A tyrosine on a helix of the target, a GFA family protein from Actinomycetota, offers its ring to an approaching nanobody. Acidic residues flank it, and nearby lie a hydrophobic stretch of strands and a loop arginine. Every structure and outcome described here is computed, and none comes from a binding experiment.

The target sequence is: MSNPRTGRCLCGGVRFEIDGPARPVWNCHCHRCRRWTGHFMAATNCEYDDFTLVEEGTLRWHHPADDPNVAYGSCRECGSSLFWQVVEPPPEGPYVQTRCMWICAGALDTPTGLWTERAIFCAEASDYHTLDPAIENRARE

The starting nanobody is: QVQLQESGGGLVQAGGSLRLSCAASGSNKKFALMGWYRQAPGKQREFVAISVFGIDDYAGSVKGRFTISRDNAKNTVYLQMNSLEPEDTAVYYCNVFYKRRDYWGQGTQVTVSA

Folding the sequences together gives this model.
Amino acid sequence: MSNPRTGRCLCGGVRFEIDGPARPVWNCHCHRCRRWTGHFMAATNCEYDDFTLVEEGTLRWHHPADDPNVAYGSCRECGSSLFWQVVEPPPEGPYVQTRCMWICAGALDTPTGLWTERAIFCAEASDYHTLDPAIENRARE
Amino acid sequence: QVQLQESGGGLVQAGGSLRLSCAASGSNKKFALMGWYRQAPGKQREFVAISVFGIDDYAGSVKGRFTISRDNAKNTVYLQMNSLEPEDTAVYYCNVFYKRRDYWGQGTQVTVSA
């Protein structure tokens, strides 16, 4: 029986657990992820059923005006970028697994047991760093 | 297995208010996603409101008039419906997402008379 993964913001005002599978990390270079995190979003995810907010007192959600179904979760006290959600009606057909919490992997306590599997939206990546040629780098999703 | 019990429906005149409740059972964990949908005669079921991890969202036709809320200790979700219009007449269904599946209640009738 494995222990749950745990994570938190810098100040501890947001604490969470993942009790179940977490996806290998994808690095998202889209312009929103870059601006929200200050670099790119190194994202894992888990099913909503496996995600628990243990402490949420400083958690704040931001909804971008041009995409109201998307929400970015940050700590209002320390500014840590933590979560990303798509909040929408149940999808048609077999896409139930799209109801996941996306989590900034840097918020996880170590060891995480995760690895970086790929990068996405690399056509939007900034010029001050290089992409890792050892992983799959997709121009888009 | 998840069981959902809706209540609070009924007949109300236009401009009135109703509060729907939905108690969810069948799990020791709180449900991450709870919501409300409605279906008017001859129409498809449509989204009304959703609550997930501290985020509430609404269909455009009900924004400002309806408020979703929940009591996680009781696994209960509410829909406060104000300024009701005849177009809000429908069967209202509670929805939860649990263990990779959506569950639906049996529905409660809301009828808004002119």

Numbering runs sequentially along each chain, without an antibody scheme. The tyrosine is target Y48, and binder A32, V52 and F53 gather around it. In CDR2, F53 also reaches target F51, L53 and M101, while I55 lies near target W61. In CDR3, binder R100 and D102 form salt bridges with target E47 and R99. Each step is compared with the working design, the best one found up to that point.

The first step combines F53→M and I55→F in CDR2 and gives a poorer predicted binder. Methionine still touches target Y48, F51 and M101, but loses L53 and the backbone hydrogen bond to W61. Phenylalanine at 55 keeps target W61, H63 and V87 while giving up A71 and Q85. Both positions seem to fit less completely, though their effects cannot be separated. The starting sequence remains the working design.

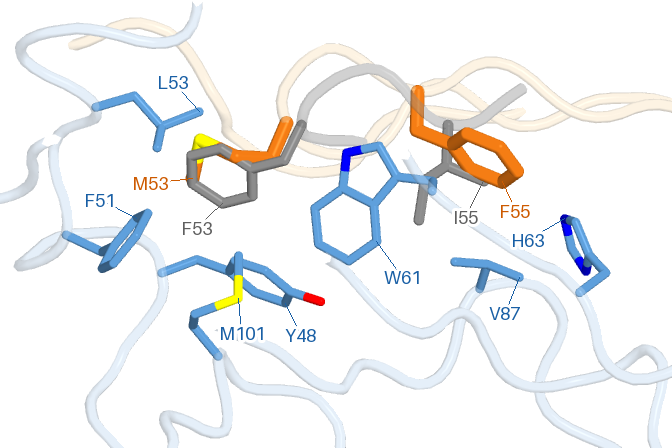
F53→M and I55→F near target Y48, F51, W61 and V87, with old side chains in gray, new ones in orange and target residues in blue. Here and below, any dashes link polar atoms that lie close in one sampled model; only those that persist from model to model count as bonds in the text.

R101→E, in CDR3, leaves predicted binding about the same. Neither side chain has a lasting contact with the target, which probably explains why even a charge reversal matters so little. R101 stays.

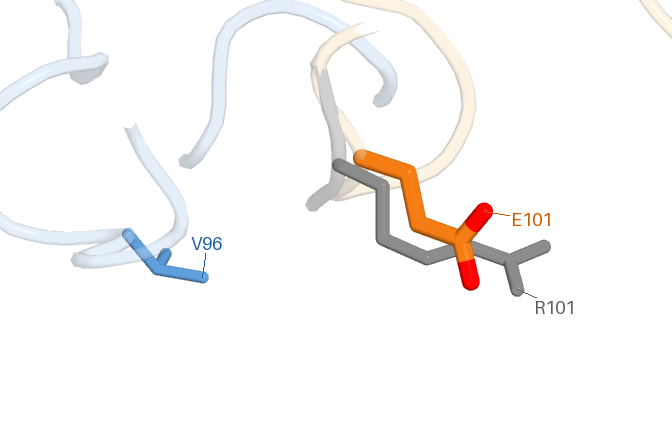
R101→E, shown with target V96.

Together, V52→I and D57→S in CDR2 are predicted to stabilize the complex. Residue 52 still rests against target Y48, now with an extra carbon, and residue 57 still touches target V87, now without a charge. Elsewhere, binder Y98 gains contact with target D49, while binder L33 leaves target R99, binder F53 leaves target L53, and binder R100 loses its backbone hydrogen bond to D49. Fuller packing on the tyrosine could help, as could removing a carboxylate from beside a valine, but neither replacement is tested alone. Both enter the working design.

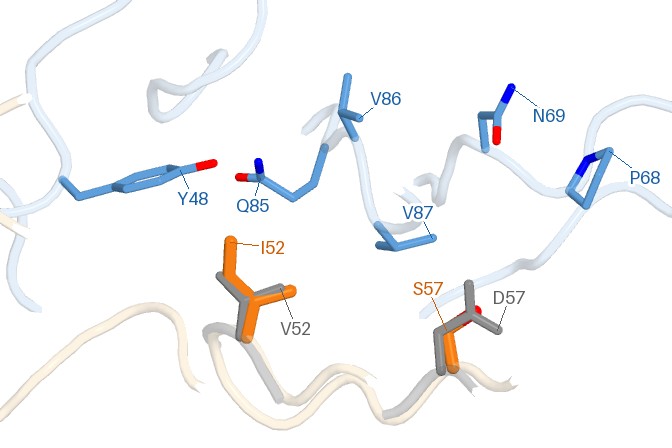
V52→I and D57→S with target Y48, Q85 and V87.

With F97→M in CDR3, the nanobody becomes a poorer predicted binder. Methionine touches the same target residues as the ring, Y48 and R99, but the binder shifts on the target. Binder F53 regains target L53 and binder R100 recovers its backbone bond to target D49, while binder Y98 loses D49. A flat, rigid ring may brace a tyrosine and an arginine better than a flexible chain can, and F97 is kept.

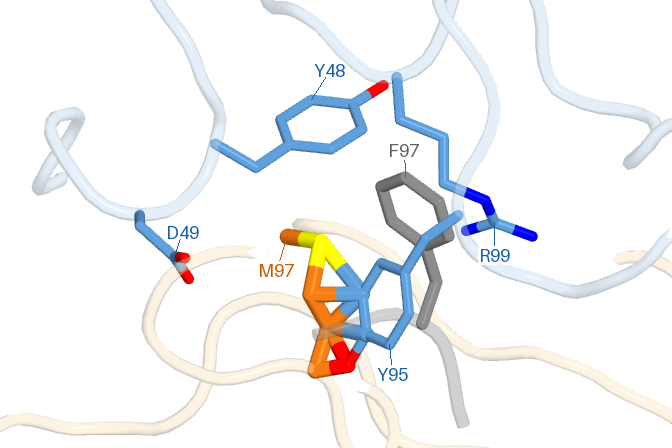
F97→M with target Y48, D49, Y95 and R99.

I55→L is predicted to stabilize the complex. This CDR2 side chain keeps target W61 and Q85 and trades V87 for A71, and the neighboring binder F53 touches target L53 again. Leucine has the same size as isoleucine but branches farther from the backbone, so the gain probably comes from a shape that sits better on these strands. L55 joins the working design.

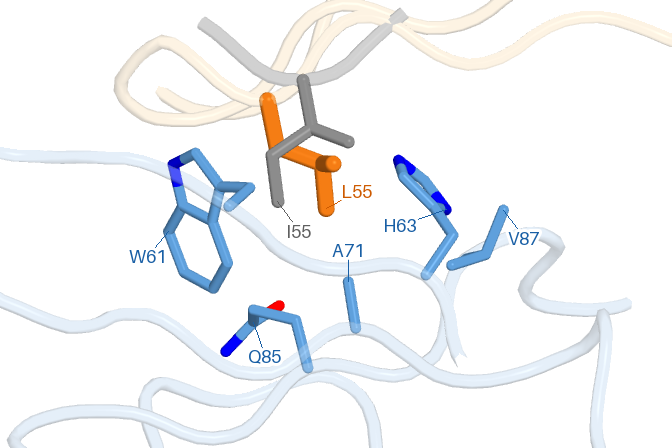
I55→L with target W61, A71, Q85 and V87.

S57→R is predicted to destabilize the complex substantially. Like serine, arginine touches target V87, and it adds hydrogen bonds to target H63, N69 and the backbone of P68. Despite these and some gains elsewhere, binder F47, Y98 and R100 lose their packing against target E88, D49 and E47, respectively. Accommodating the long side chain may disturb distant parts of the interface, so new hydrogen bonds need not mean a net gain. Serine stays.

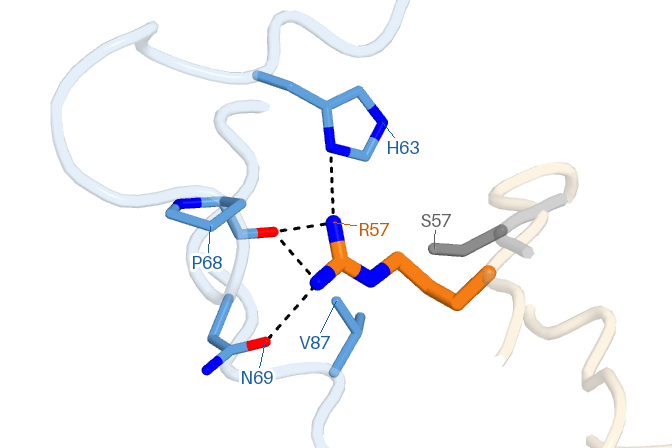
S57→R with target H63, P68, N69 and V87.

Pairing L55→V with S57→W yields a poorer predicted binder. Valine keeps target W61 and A71 but no longer reaches Q85, while tryptophan spreads over target H63, N69, V70, A71, Q85 and V87. New polar contacts appear, including a salt bridge from binder R100 to target D50, but binder F47, F97 and Y98 part from target E88, Y48 and D49. Bulk at 57 may again be disruptive, although the shorter residue at 55 could share the blame. Neither is adopted.

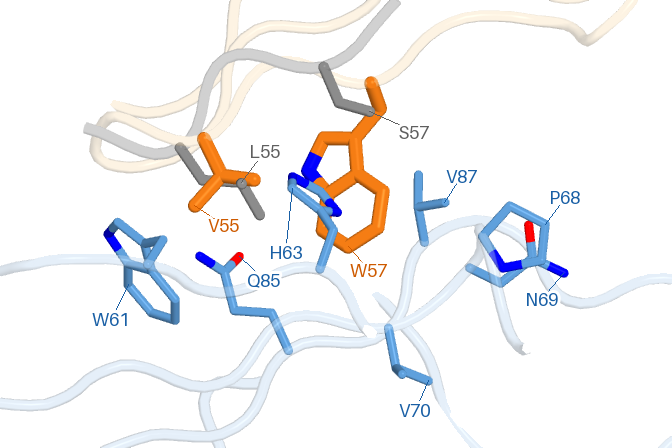
L55→V and S57→W with target W61, H63, N69, Q85 and V87.

The step that joins F53→V in CDR2 to R100→N in CDR3 produces a much poorer predicted binder. Valine retains target F51, L53 and M101 but loses Y48 and the backbone hydrogen bond to W61. Asparagine cannot form the salt bridge and only grazes target E47 and V96. Two separate parts of the interface are thinned at once, so the loss cannot be assigned to either, and both replacements are dropped.

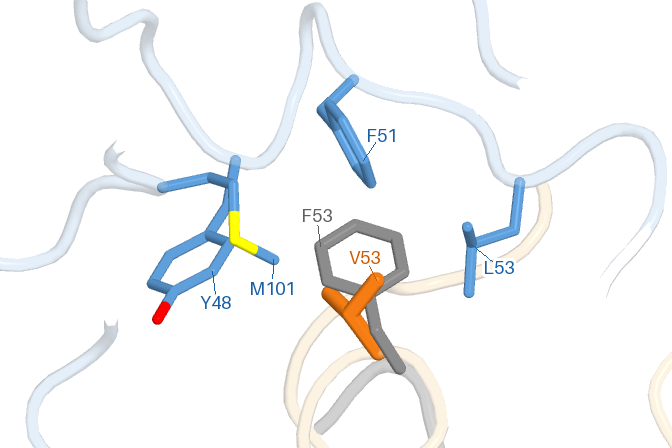
F53→V with target Y48, F51, L53 and M101.

R100→K makes no appreciable difference to the predicted stability of the complex. Lysine, also long and positively charged, lies along target E47 and forms a salt bridge with it just as arginine does. The working design keeps R100.

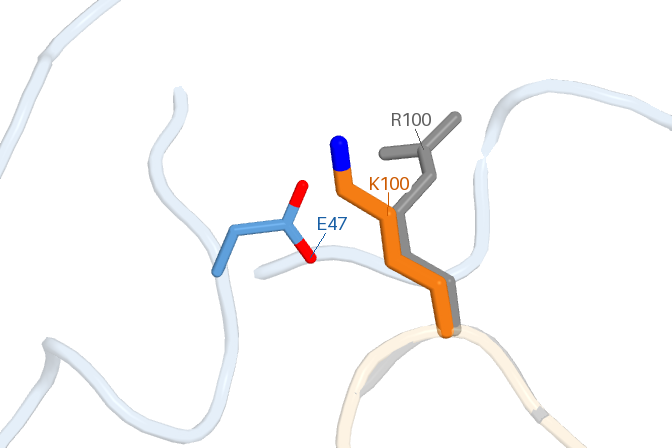
R100→K with target E47.

Predicted binding also holds roughly steady with N28→D in CDR1 and R100→L. Residue 28 has no persistent target contact in either form. Leucine stays against target E47 but cannot pair with its charge. Unless the two replacements offset each other, this suggests that the salt bridge is dispensable so long as a side chain covers the glutamate. Neither is carried forward.

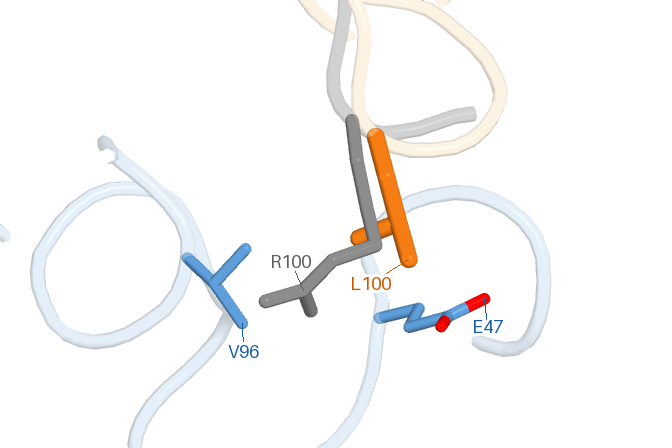
R100→L with target E47 and V96.

D102→E, in CDR3, is predicted to destabilize the complex. Aspartate forms a salt bridge with target R99, whereas glutamate makes no stable target contact, and binder Y98 also loses target D49. The charge is unchanged, so the likely fault is the extra methylene, which may carry the carboxylate out of position. D102 remains.

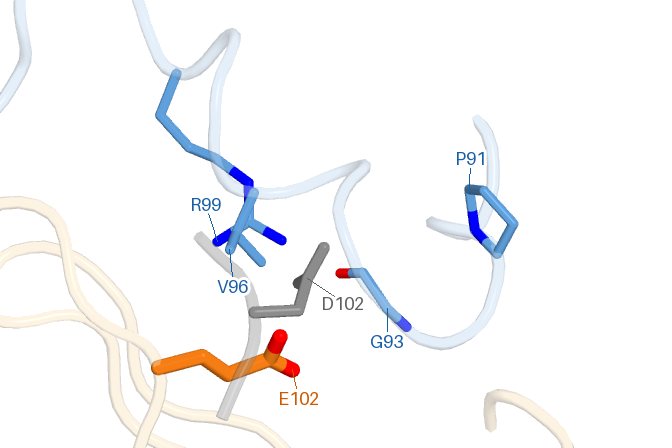
D102→E with target P91, V96 and R99.

A large predicted destabilization follows from I50→L in CDR2 together with F97→A. The binder settles in a different position: residue 50 moves from target V87 to P89 and P94, and alanine at 97 touches target Y95 in place of Y48 and R99. Binder Y37 and F47 also meet those prolines, while binder Y98 and R100 lose packing against target D49 and E47. The shift echoes the one seen with methionine at 97 and fits a bracing role for the ring, though L50 may contribute. The pair is discarded.

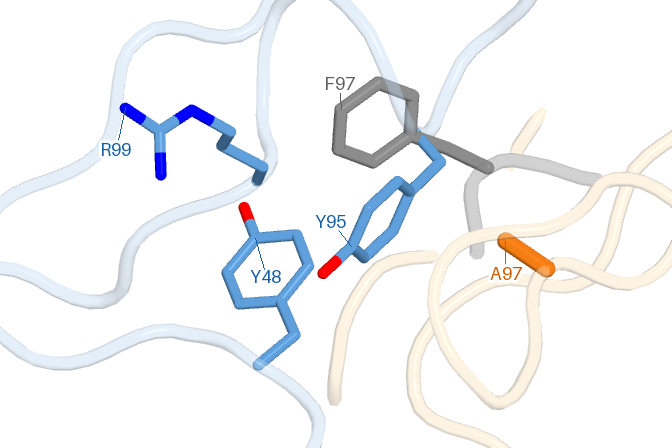
F97→A with target Y48, Y95 and R99.

D102→I makes a far poorer predicted binder. Isoleucine touches target R99 but offers nothing to balance its charge. Binder L55 picks up target V87, yet binder L33, Y98 and R100 lose packing against target Y48, D49 and E47. Nonpolar contact appears to be no substitute for this salt bridge, and the aspartate is retained.

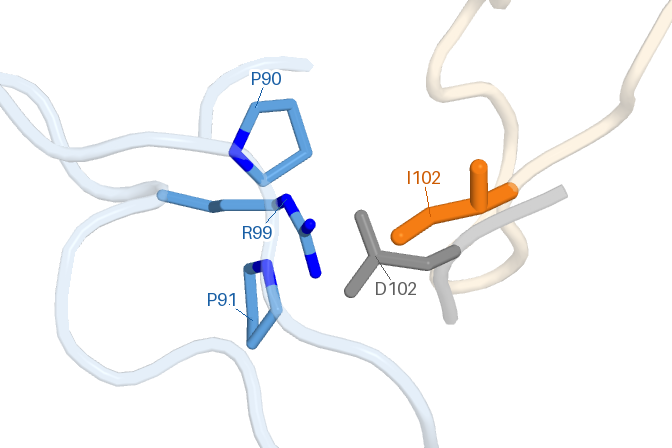
D102→I with target P90, P91 and R99.

F53→Y is predicted to destabilize the complex. The ring keeps target F51, L53 and M101, the backbone bond to target W61 survives, and the added hydroxyl donates a hydrogen bond to the backbone of F51. Contact with target Y48 disappears, however. Satisfying the hydroxyl may draw the ring away from that tyrosine, at a cost the new bond does not repay. Phenylalanine stays.

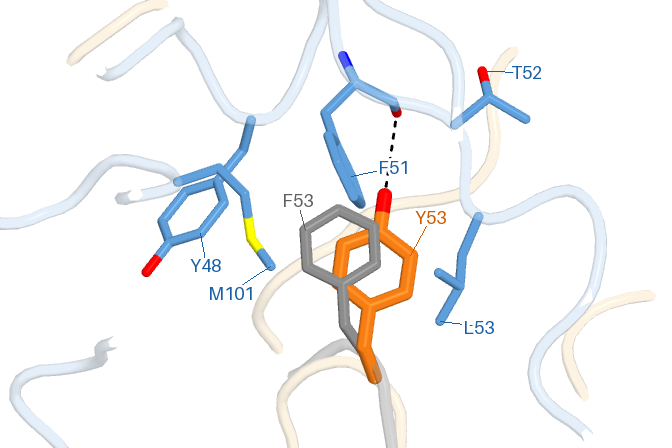
F53→Y with target Y48, F51, L53 and M101.

With D102→Y, the complex is predicted to be much less stable. Tyrosine exchanges the salt bridge to target R99 for a hydrogen bond to the backbone of target T98. Binder R100 regains its backbone bond to target D49, while binder Y98 loses contact there. Glutamate, isoleucine and tyrosine all forfeit the same ion pair, which makes it the likeliest reason aspartate does best. D102 is kept.

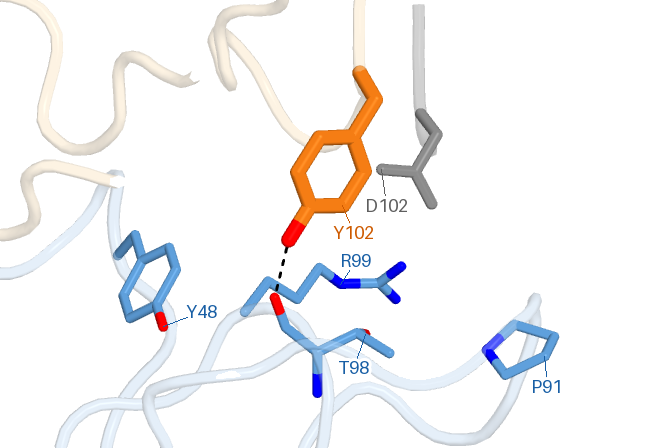
D102→Y with target Y48, P91, T98 and R99.

L33→F, in CDR1, gives neither a better nor a poorer predicted binder. The ring keeps leucine's contact with target Y48 and extends to target R99, and binder L55 gains target H63. The position evidently has room for a larger hydrophobic residue, but the added contacts bring no clear benefit, so L33 stays.

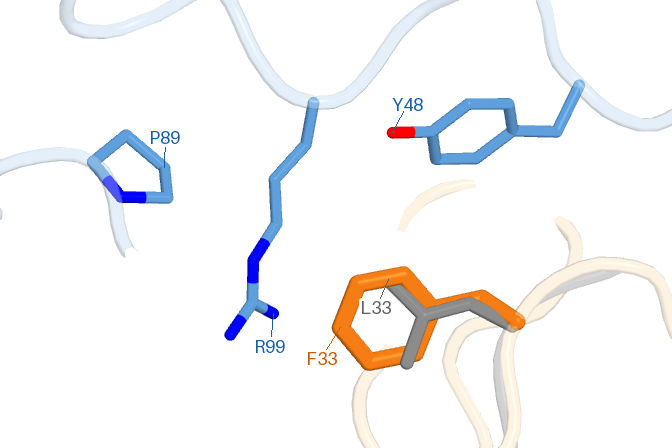
L33→F with target Y48, P89 and R99.

The CDR2 replacement G54→W results in a poorer predicted binder. Glycine only brushes target W61, while tryptophan lies against target E56 and hydrogen bonds to it. These contacts do not account for the loss. Glycine can adopt backbone angles that strain other residues, and the turn between binder F53 and L55 may need that freedom. G54 remains.

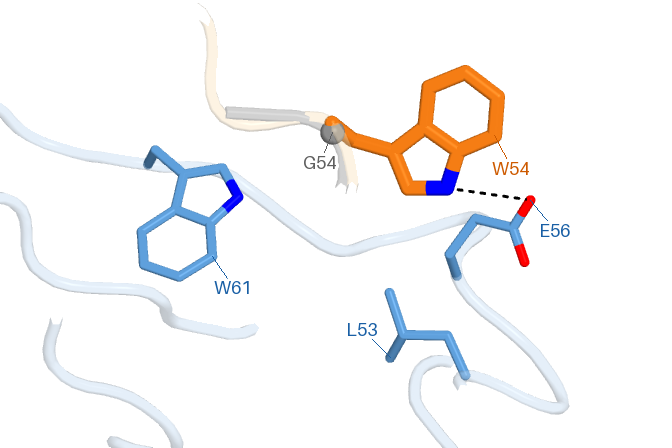
G54→W with target L53, E56 and W61.

Y58→Q, also in CDR2, is predicted to stabilize the complex. Neither tyrosine nor glutamine holds a contact with the target, so the interface offers no direct explanation, and any effect on how the loop is supported is conjecture. Q58 enters the working design.

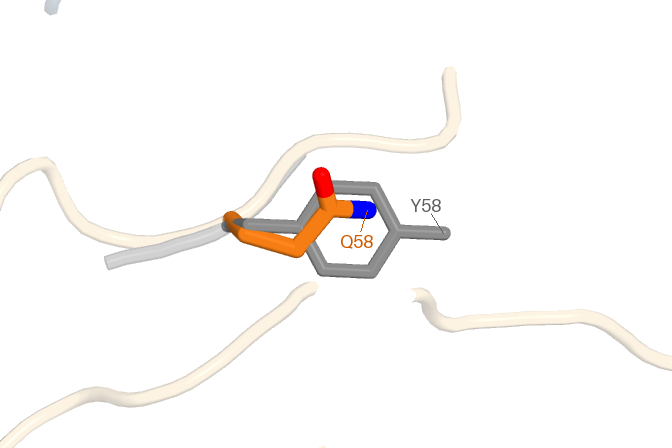
Y58→Q, with no target residue close enough to be drawn.

The best design overall carries V52→I, I55→L, D57→S and Y58→Q, all in CDR2. It is a far better predicted binder than the starting nanobody, and its interface is modelled with confidence.

Its sequence is: QVQLQESGGGLVQAGGSLRLSCAASGSNKKFALMGWYRQAPGKQREFVAISIFGLDSQAGSVKGRFTISRDNAKNTVYLQMNSLEPEDTAVYYCNVFYKRRDYWGQGTQVTVSA

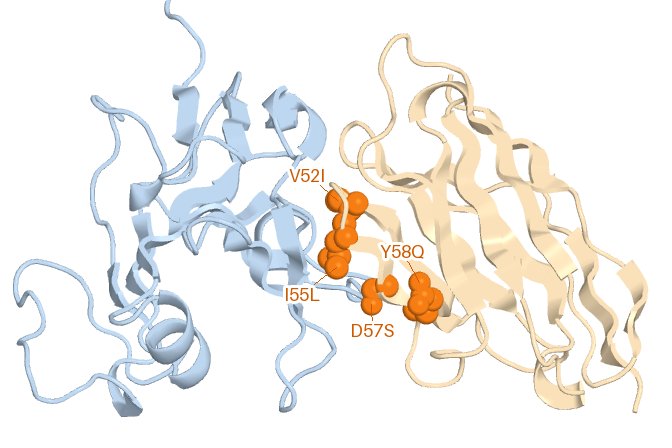
The whole final complex, with the target in pale blue, the binder in pale orange and side chains that differ from the start as orange spheres.

For this target, the predictions favor a hydrophobic collar around Y48, supplied by binder A32, L33, I52, F53 and F97. Phenylalanine is preferred at 53, where it links Y48 to target F51, L53 and M101, and at 97, where it spans target Y48 and R99. Position 33 accepts leucine or phenylalanine. Along the strands, the favored arrangement is glycine at 54, leucine at 55 against target W61, A71 and Q85, and a small, neutral serine at 57, which joins binder F47 and I50 beside target V87. Glutamine is favored over tyrosine at 58, for reasons that remain unclear.

The two salt bridges appear unequal. Target R99 calls specifically for aspartate at binder 102, whereas target E47 tolerates arginine, lysine and apparently leucine at binder 100. Between them, binder Y98 and the backbone of binder K99 hold target D49. The predictions argue against altering the rings at 53 and 97, replacing D102, or adding bulk at 54 and 57, even when the new side chain makes contacts of its own.